# Nanobody changes at a charged helix-and-strand site on a DUF2087 protein

The site on this DUF2087 domain-containing protein from Halococcus posed a mixed chemical problem. Helices rich in charged residues lay beside strands bearing aromatic rings, so a binder had to cover nonpolar surface while accommodating acids and bases close by.

Target sequence: MPVSGQDWEEDGMKRNSIVGKISRFLENDHPKAHSISDIMVEFKEKNSDFPDREYIAVRVELLLNSGDIEARYLEDEDRFYYRSAED

Starting nanobody: QVQLQESGGGLVQPGGSLRLSCAASGRIFSTYISSWFRQAPGKEREFVATAFWSGGITFYADSVQGRFTVSRDNAKNTVYLQMNSLKPEDTAVYYCAIGPLSSVTFREAYWGQGTQVTVSS

Predicted complex (target, then binder):
């Protein structure tokens, strides 16, 4: 079945990559913030093809650089948490 | 194993500037983040600044935002903290910490020995 040009471009940019899946997860769960470990748990529960922690961390940094997500250091957790910047 | 050595601390007048360096030796992964913390006598350690992977993404504590700049030179395995407009409340031992982005509770990070910064007239 043909798809619209808009569907093609949106899916090609977001849905076909790990970075896109991370971005969508954080958008859908906004305003909750997540550590890298939380993101890994989400991927484990929904995907048998589990990327390692370093792979996830690189993609999170890419999303930070693009401005799609934001980060905050949480003193009580002694780590960074991430959420969508679309607040 | 990673070893860290801070330098550049000292005594400075209010309004002055200092540049701290943290030289790292050993294996450093590209996903490690480089952070500065500080601790004044009798107080808990507090977060100061972090530089992410390429050094282009940085985060600062509210108390230092606009006055401090963290950067990193991956070719030299060195992290810098430029401190401007220094205030007496910036007086502390400054520590460099380097560790993985994903699982850094900073107890798991590599830490330097610290360098004293004293801001007084």
């Amino acid at each position: 079945m043909p798809v619209s040009g808009q569907d093609w471009e949106e899916d090609g940019m977001k849905r076909n990559s790990i970075v896109g899946k991370i971005s969508r997860f954080l958008e859908n769960d906004h305003p909750k913030a997540h550590s890298i470990s939380d993101i890994m748990v989400e991927f484990k529960e929904k995907n048998s093809d589990f990327p390692d922690r370093e792979y996830i961390a690189v993609r999170v940094e890419l999303l930070l650089n693009s401005g799609d997500i934001e980060a905050r250091y949480l003193e009580d957790e002694d780590r960074f948490y991430y959420r969508s910047a679309e607040d | 194993q990673v070893q860290l050595q801070e330098s550049g601390g000292g005594l400075v007048q209010p309004g002055g500037s200092l540049r701290l360096s943290c030289a790292a030796s050993g294996r450093i992964f590209s996903t490690y983040i480089s952070s500065w913390f500080r601790q004044a006598p009798g107080k808990e350690r507090e977060f100061v600044a972090t530089a992410f992977w390429s050094g282009g993404i940085t985060f600062y504590a509210d108390s230092v935002q606009g006055r401090f700049t963290v950067s990193r030179d991956n070719a030299k395995n060195t992290v810098y903290l430029q401190m401007n407009s220094l205030k007496p409340e910036d007086t502390a031992v400054y520590y460099c910490a380097i560790g993985p982005l994903s699982s850094v509770t900073f107890r798991e990070a590599y830490w330097g020995q610290g360098t004293q910064v004293t801001v007084s007239s």

All structures and effects on binding were estimates from structure prediction, not measurements. Numbering ran sequentially along each chain rather than by an antibody scheme.

Initially, the binder's CDR2 loop lay against the target helix carrying Glu61 and Leu64, while CDR3 reached target Arg53 and Asp78. Binder framework residues Phe37 and Phe47 rested on target Tyr73. Each trial altered the working design, the best binder so far.

## Trial 1: threonine 31 to isoleucine, isoleucine 33 to valine, serine 102 to arginine, arginine 107 to glycine

In CDR1, binder Thr31 grazed target Glu54 and Val58, and Ile33 packed against target Phe80. In CDR3, Ser102 met target Arg53, and Arg107 brushed target Asp78. With these changes, the working design was predicted to remain the better binder. No reliable pose emerged, though placing an arginine near target Arg53 may have caused repulsion.

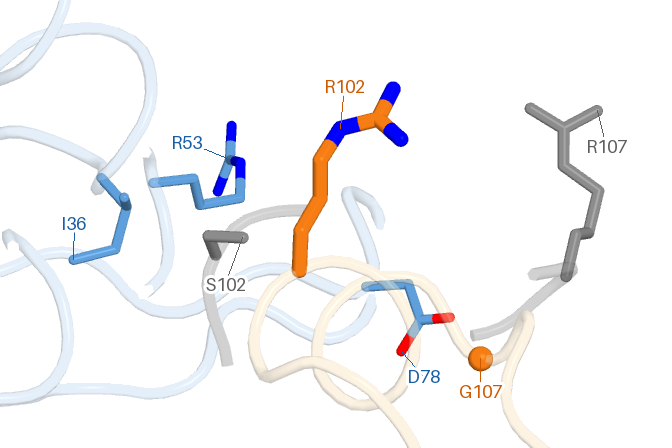
Serine 102 to arginine and arginine 107 to glycine near target Arg53 and Asp78, with old side chains gray, new ones orange and target residues blue. Dashes in these pictures mark polar contacts in a single prediction; some don't hold up in repeat predictions, and the text doesn't count them.

## Trial 2: serine 54 to arginine, glycine 56 to alanine, leucine 101 to valine, valine 104 to glutamate

In CDR2, the binder's Ser54 backbone hydrogen-bonded to target Glu61, while Gly56 had no steady partner. In CDR3, Leu101 touched target Ala57, and Val104 skimmed target Asp78 and Arg79. Once the changes were introduced, the predicted interaction strengthened greatly, and all were kept.

Binder Arg54 formed a salt bridge with target Glu54, and the backbone at Gly55 and Ala56 added hydrogen bonds to target Glu61. Val101 packed against target Arg53 and Glu54. Glu104 bridged target Arg53 and Arg79 and hydrogen-bonded to target Ser37. Charge pairing and a snugger CDR2 probably helped, but no single change could be credited.

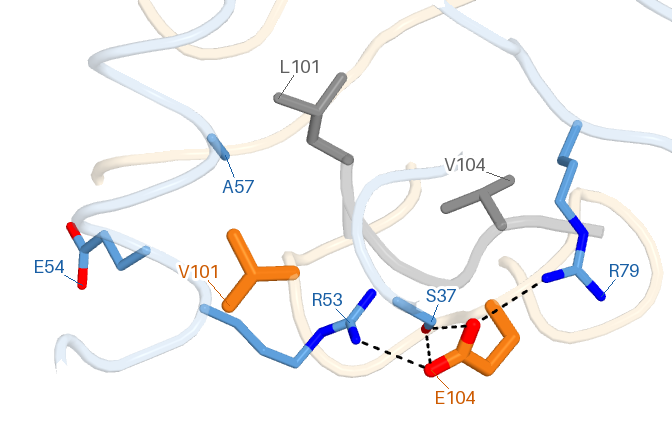
Valine 104 to glutamate and leucine 101 to valine near target Ser37, Arg53 and Arg79, with the old binder overlaid on the new pose.

## Trial 3: serine 34 to alanine, glycine 99 to leucine, threonine 105 to arginine

Binder Ser34 (CDR1) and Gly99 (CDR3) lacked steady contacts, while Thr105 (CDR3) rested on target Asp78. Set against the working design, the variant showed superior predicted binding and replaced it. Arg105 paired with target Glu77, although it also approached the like-charged target Arg79. Ala34 and Leu99 made no steady contact, but may have helped shape the loops.

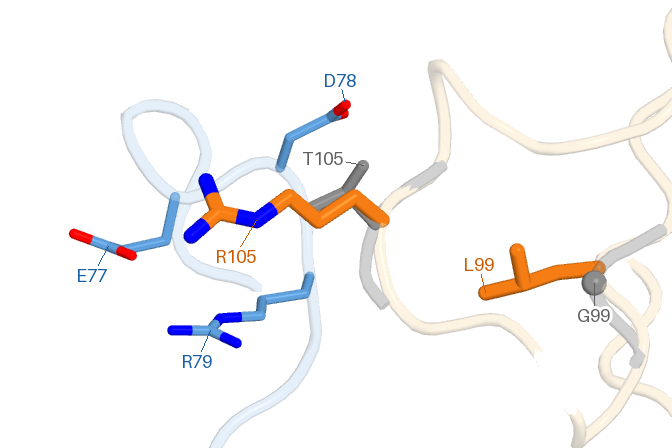
Threonine 105 to arginine and glycine 99 to leucine, with target Glu77, Asp78 and Arg79.

## Trial 4: phenylalanine 52 to leucine, glycine 55 to serine, phenylalanine 106 to leucine

Binder Phe52 (CDR2) packed against target Glu61, Leu64, Ala71, Phe80 and Tyr82, and the Gly55 backbone bonded to Glu61. Phe106 (CDR3) lay against target Tyr73, Asp78 and Phe80. Given these changes, predicted binding dropped sharply, and they were discarded. The model found no convincing pose. Leucine may have underfilled the space around position 52, or serine may have strained the CDR2 turn.

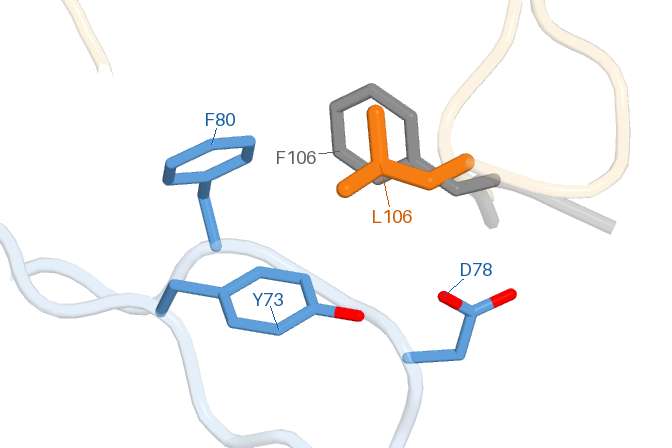
Phenylalanine 106 to leucine beside target Tyr73, Asp78 and Phe80.

## Trial 5: phenylalanine 59 to leucine, glutamate 104 to methionine, arginine 105 to glycine

Binder Phe59 (CDR2) touched target Ala71. Glu104 bonded to target Ile36, Ser37, Arg53 and Arg79, and Arg105 paired with target Glu77. With the changes applied, predicted binding was roughly maintained, and the working design stayed. Leu59 reached both target Ala71 and Phe80, whereas Met104 and Gly105 made only glancing contacts. The lost salt bridges were apparently dispensable or offset, perhaps because exposed charges interact nearly as well with water.

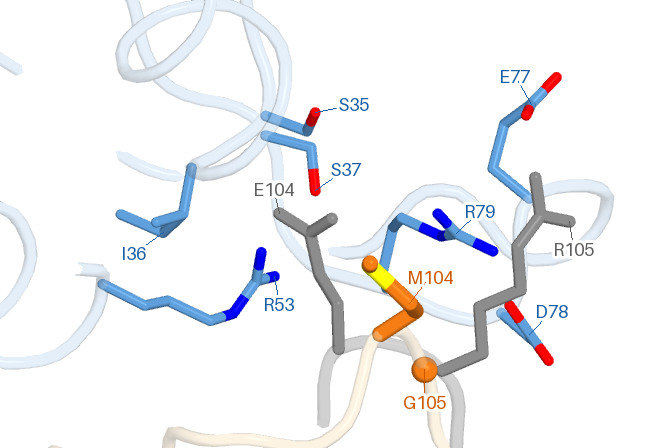
Glutamate 104 to methionine and arginine 105 to glycine near target Ser37, Arg53, Glu77 and Arg79.

## Trial 6: serine 30 to lysine, phenylalanine 52 to tyrosine, arginine 54 to valine

Binder Ser30 (CDR1) grazed target Glu54, Phe52 lay among target Leu64, Phe80 and their neighbors, and Arg54 contacted target Glu61. The working design was predicted to bind better than this variant and was retained. Tyr52 hydrogen-bonded to target Tyr82 but lost Ala71. Val54 kept the Glu61 contacts, Lys30 found no partner, and Arg105 lost its salt bridge. The added hydroxyl may have displaced the ring, and valine removed a positive charge beside an acidic helix.

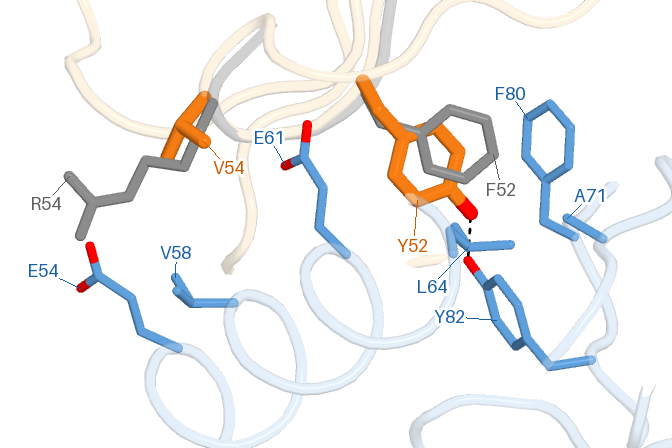
Phenylalanine 52 to tyrosine and arginine 54 to valine near target Glu61, Leu64, Ala71 and Tyr82.

## Trial 7: phenylalanine 59 to proline, valine 101 to serine, serine 102 to proline, arginine 105 to glycine

Binder Phe59 touched target Ala71, Val101 and more lightly Ser102 met target Arg53, and Arg105 paired with target Glu77. After these changes, the modelled interaction weakened greatly, and none was kept. No pose was trustworthy. Gly105 had been tolerated in trial 5, so backbone distortion by the prolines, or lost packing at 101, seemed likelier causes.

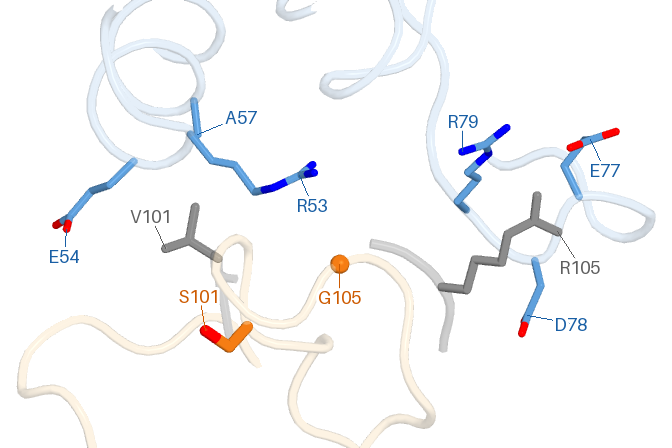
Arginine 105 to glycine and valine 101 to serine, overlaid on the earlier pose near target Arg53, Glu54 and Glu77.

## Trial 8: valine 101 to leucine, glutamate 104 to proline, arginine 105 to threonine

Binder Val101 packed against target Arg53 and Glu54, Glu104 bridged target Arg53 and Arg79, and Arg105 paired with target Glu77. The variant's predicted binding was far inferior, and it was set aside. It had no dependable pose. Leu101 and Thr105 had both occurred in the starting design, so suspicion fell on proline constraining CDR3.

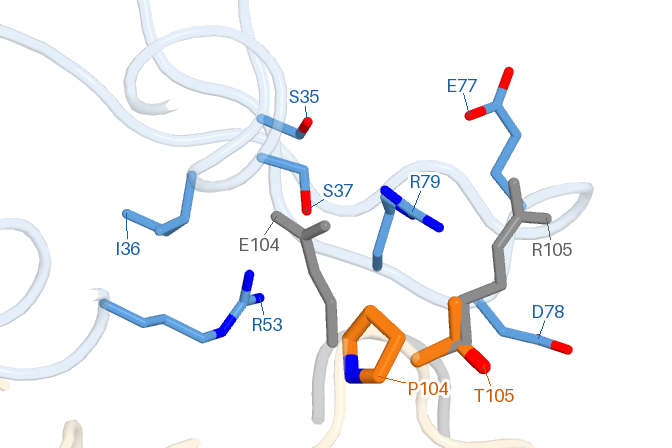
Glutamate 104 to proline and arginine 105 to threonine near target Ser37, Arg53, Glu77 and Arg79.

## Trial 9: serine 30 to asparagine, isoleucine 33 to leucine, phenylalanine 52 to histidine

Binder Ser30 and Ile33 only brushed target Glu54 and Phe80, respectively, while Phe52 packed broadly around target Leu64 and Phe80. Predicted binding fell steeply, and the working design stood. The pose shifted: Leu33 packed against target Phe80, but Asn30 and His52 had no steady partners. The smaller, more polar histidine probably anchored CDR2 less well.

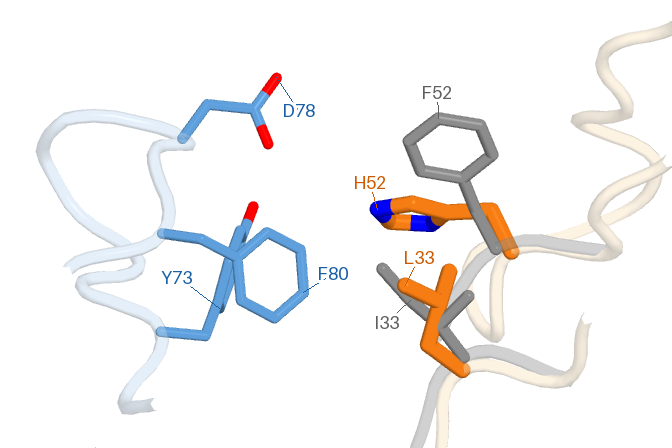
Phenylalanine 52 to histidine and isoleucine 33 to leucine near target Tyr73 and Phe80, with the old binder overlaid on the new pose.

## Trial 10: phenylalanine 52 to proline, arginine 54 to aspartate, arginine 105 to glycine, phenylalanine 106 to tyrosine

Binder Phe52 and Phe106 both touched target Phe80, Arg54 contacted target Glu61, and Arg105 paired with target Glu77. With the changes applied, expected binding was greatly reduced, and they were dropped. The complex could not be modelled with confidence. Plausible causes included losing the ring at 52 and bringing aspartate toward the target's glutamates.

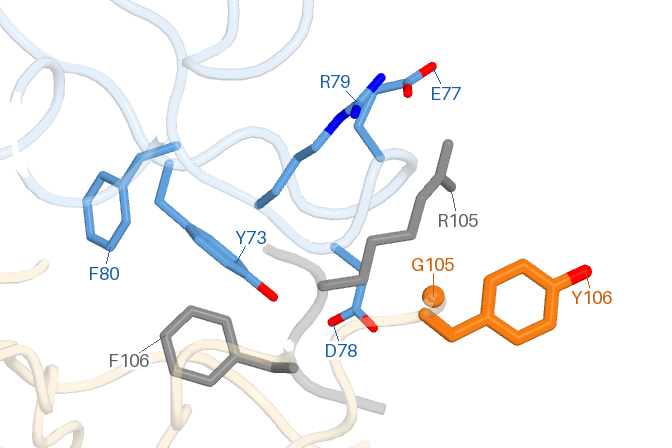
Phenylalanine 106 to tyrosine and arginine 105 to glycine, overlaid on the earlier pose near target Tyr73, Glu77 and Phe80.

## Trial 11: glycine 55 to aspartate, isoleucine 57 to valine, arginine 105 to isoleucine

Binder Gly55 and Ile57 (CDR2) made backbone hydrogen bonds to target Glu61, and Ile57 also covered target Leu64 and Asn65. Arg105 paired with target Glu77. The working design was predicted to remain much the better binder. The variant yielded no credible pose. Position 55 may have required glycine's flexibility, and aspartate there could also have repelled target Glu61.

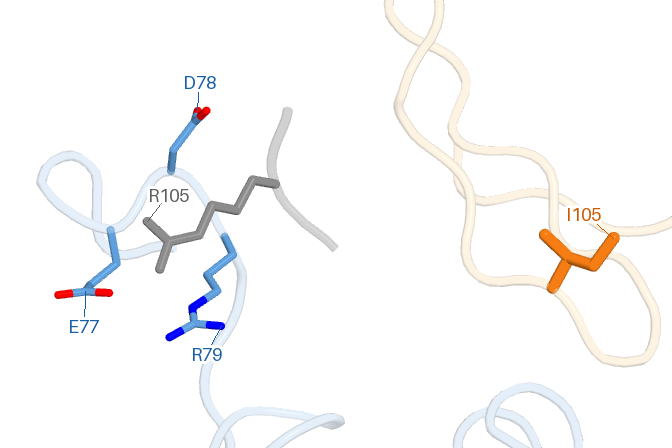
Arginine 105 to isoleucine, overlaid on the earlier pose beside target Glu77, Asp78 and Arg79.

## Trial 12: threonine 31 to aspartate, phenylalanine 52 to histidine, isoleucine 57 to leucine, phenylalanine 59 to histidine

Binder Thr31 hydrogen-bonded to target Glu54, Ile57 covered target Leu64 and Asn65, and Phe52 and Phe59 both touched target Ala71. Once the changes were made, the predicted interaction weakened, and they were not adopted. Asp31 sat near the like-charged target Glu54. His52 hydrogen-bonded to target Tyr82 but lost Glu61 and Ala71, Leu57 retained only Leu64, and His59 kept Ala71. Repulsion and a looser CDR2 probably both contributed.

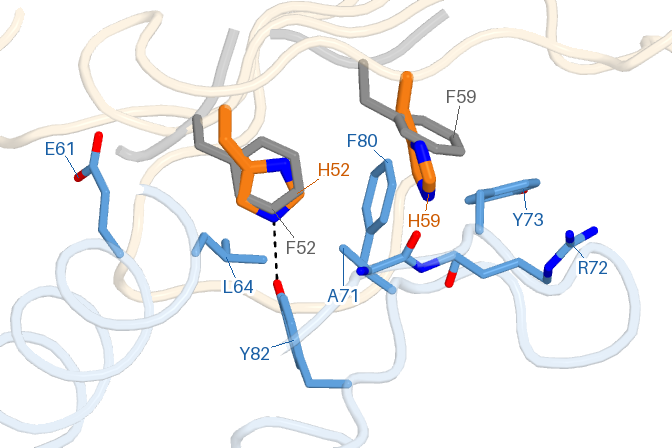
Phenylalanine 52 to histidine and phenylalanine 59 to histidine near target Leu64, Ala71, Phe80 and Tyr82.

## Trial 13: isoleucine 33 to leucine, isoleucine 57 to valine, arginine 105 to threonine

Binder Ile33 skimmed target Phe80, Ile57 covered target Leu64 and Asn65, and Arg105 lay between target Glu77 and Arg79. The variant's computed binding was superior, and it became the working design. Leu33 packed against target Phe80, Val57 added packing against target Glu61, and Thr105 rested on target Asp78 and Arg79. The binder's Phe47 regained a backbone hydrogen bond to target Glu75. Closer packing apparently outweighed the lost salt bridge. Each change had appeared earlier in a poorer variant, showing how much its companions mattered.

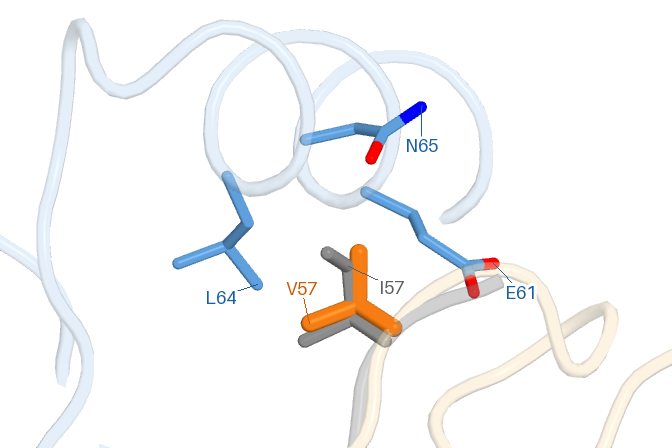
Isoleucine 57 to valine beside target Glu61, Leu64 and Asn65.

## Trial 14: serine 30 to threonine, threonine 50 to isoleucine, arginine 54 to glutamine

Binder Ser30 now hydrogen-bonded to target Glu54, with which Arg54 formed a salt bridge. Thr50 (CDR2) touched target Phe80. Given these changes, predicted binding dropped, and they were discarded. Ile50 kept its contact and Gln54 still met target Val58 and Glu61, but both bonds to target Glu54 disappeared, which likely explained the decline.

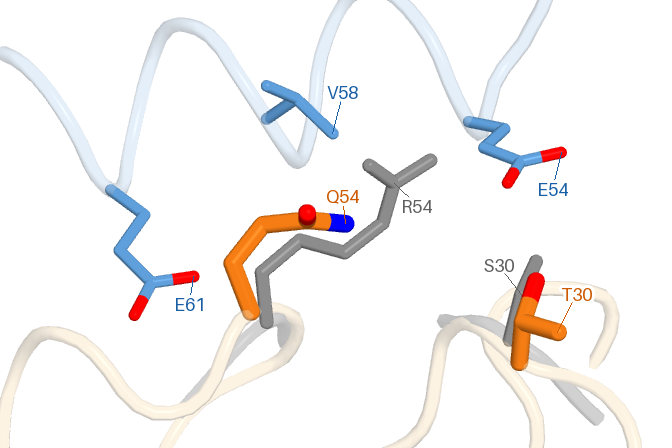
Arginine 54 to glutamine and serine 30 to threonine near target Glu54, Val58 and Glu61.

## Trial 15: phenylalanine 59 to serine, serine 102 to isoleucine, phenylalanine 106 to glutamate

Binder Phe59 touched target Ala71 and Phe80, Ser102 grazed target Arg53, and Phe106 lay against target Tyr73, Asp78 and Phe80. Predicted binding was approximately maintained, and the working design stayed. Ser59 still reached target Phe80, and Ile102 remained peripheral. Glu106 kept the Tyr73 contact and a backbone-to-backbone hydrogen bond with target Asp78, suggesting that neither ring was essential.

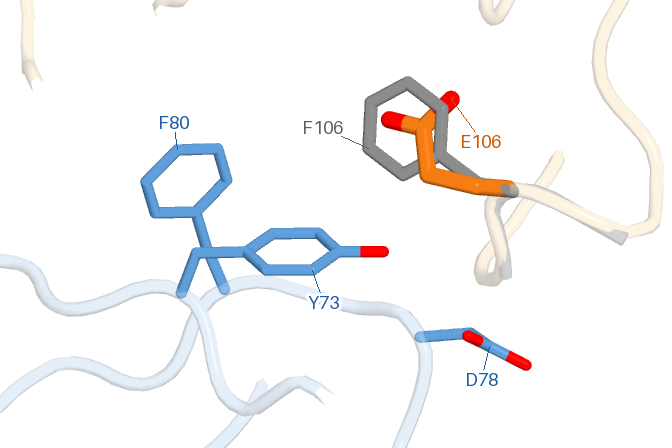
Phenylalanine 106 to glutamate beside target Tyr73, Asp78 and Phe80.

## Trial 16: alanine 56 to isoleucine, glutamate 104 to tyrosine, threonine 105 to glycine, phenylalanine 106 to leucine

Binder Ala56 contacted target Glu61, Glu104 bonded to target Ser37, Arg53 and Arg79, and Thr105 and Phe106 rested on target Asp78. The working design was predicted to bind far better than this variant and was retained. Ile56 added contact with target Asn65, but Tyr104 only packed against target Arg53, Gly105 made little contact, and Leu106 lost target Phe80. Similar losses had been tolerated in trials 5 and 15, so their accumulation, or bulk at 56 or 104, may have been responsible.

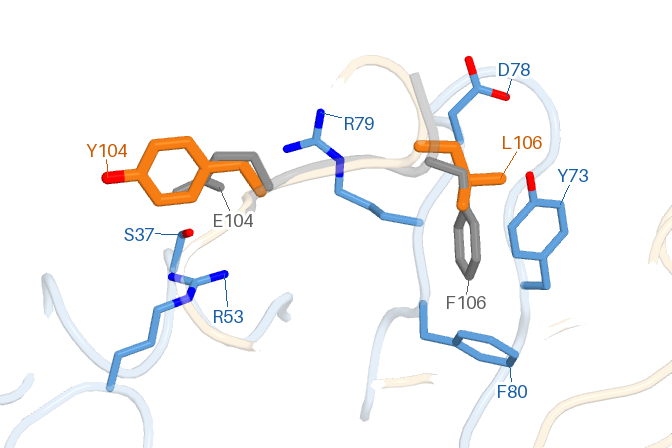
Glutamate 104 to tyrosine and phenylalanine 106 to leucine near target Arg53, Tyr73, Arg79 and Phe80.

## The final design and the target's preferences

The trial 13 design, which also carried the changes from trials 2 and 3, was best overall. Its interface was modelled confidently, and its predicted binding far exceeded that of the starting nanobody.

Final sequence: QVQLQESGGGLVQPGGSLRLSCAASGRIFSTYLASWFRQAPGKEREFVATAFWRGAVTFYADSVQGRFTVSRDNAKNTVYLQMNSLKPEDTAVYYCAILPVSSETFREAYWGQGTQVTVSS

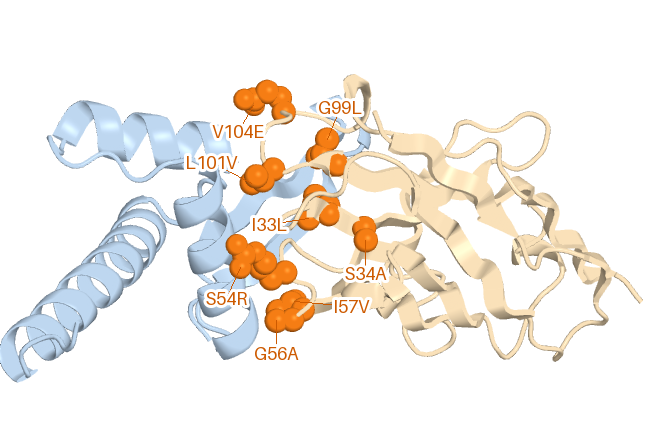
The final complex, with the target pale blue, the binder pale orange and side chains differing from the start as orange spheres.

Although no change was tested alone, the predictions favored phenylalanine at binder position 52, against the nonpolar patch of target Leu64, Ala71, Phe80 and Tyr82. Every variant replacing it fared worse. Binder Leu33 and Phe47 extended the cover over target Phe80. Backbone hydrogen bonds from binder residues 54 to 57 gripped target Glu61, with compact Gly55, Ala56 and Val57 preferred. Target Glu54 was best met by binder Arg54 and the hydroxyls of Ser30 and Thr31.

In CDR3, the predictions favored Val101 and Glu104 against target Arg53, Thr105 against target Asp78 and Arg79, and a backbone hydrogen bond from position 106 to target Asp78. The salt bridges from 104 and 105 and the rings at 59 and 106 were replaceable in some combinations. Poorer predictions accompanied acids at binder positions 31, 54 and 55, prolines in CDR2 or CDR3, and the loss of side-chain contacts across 104 to 106 at once.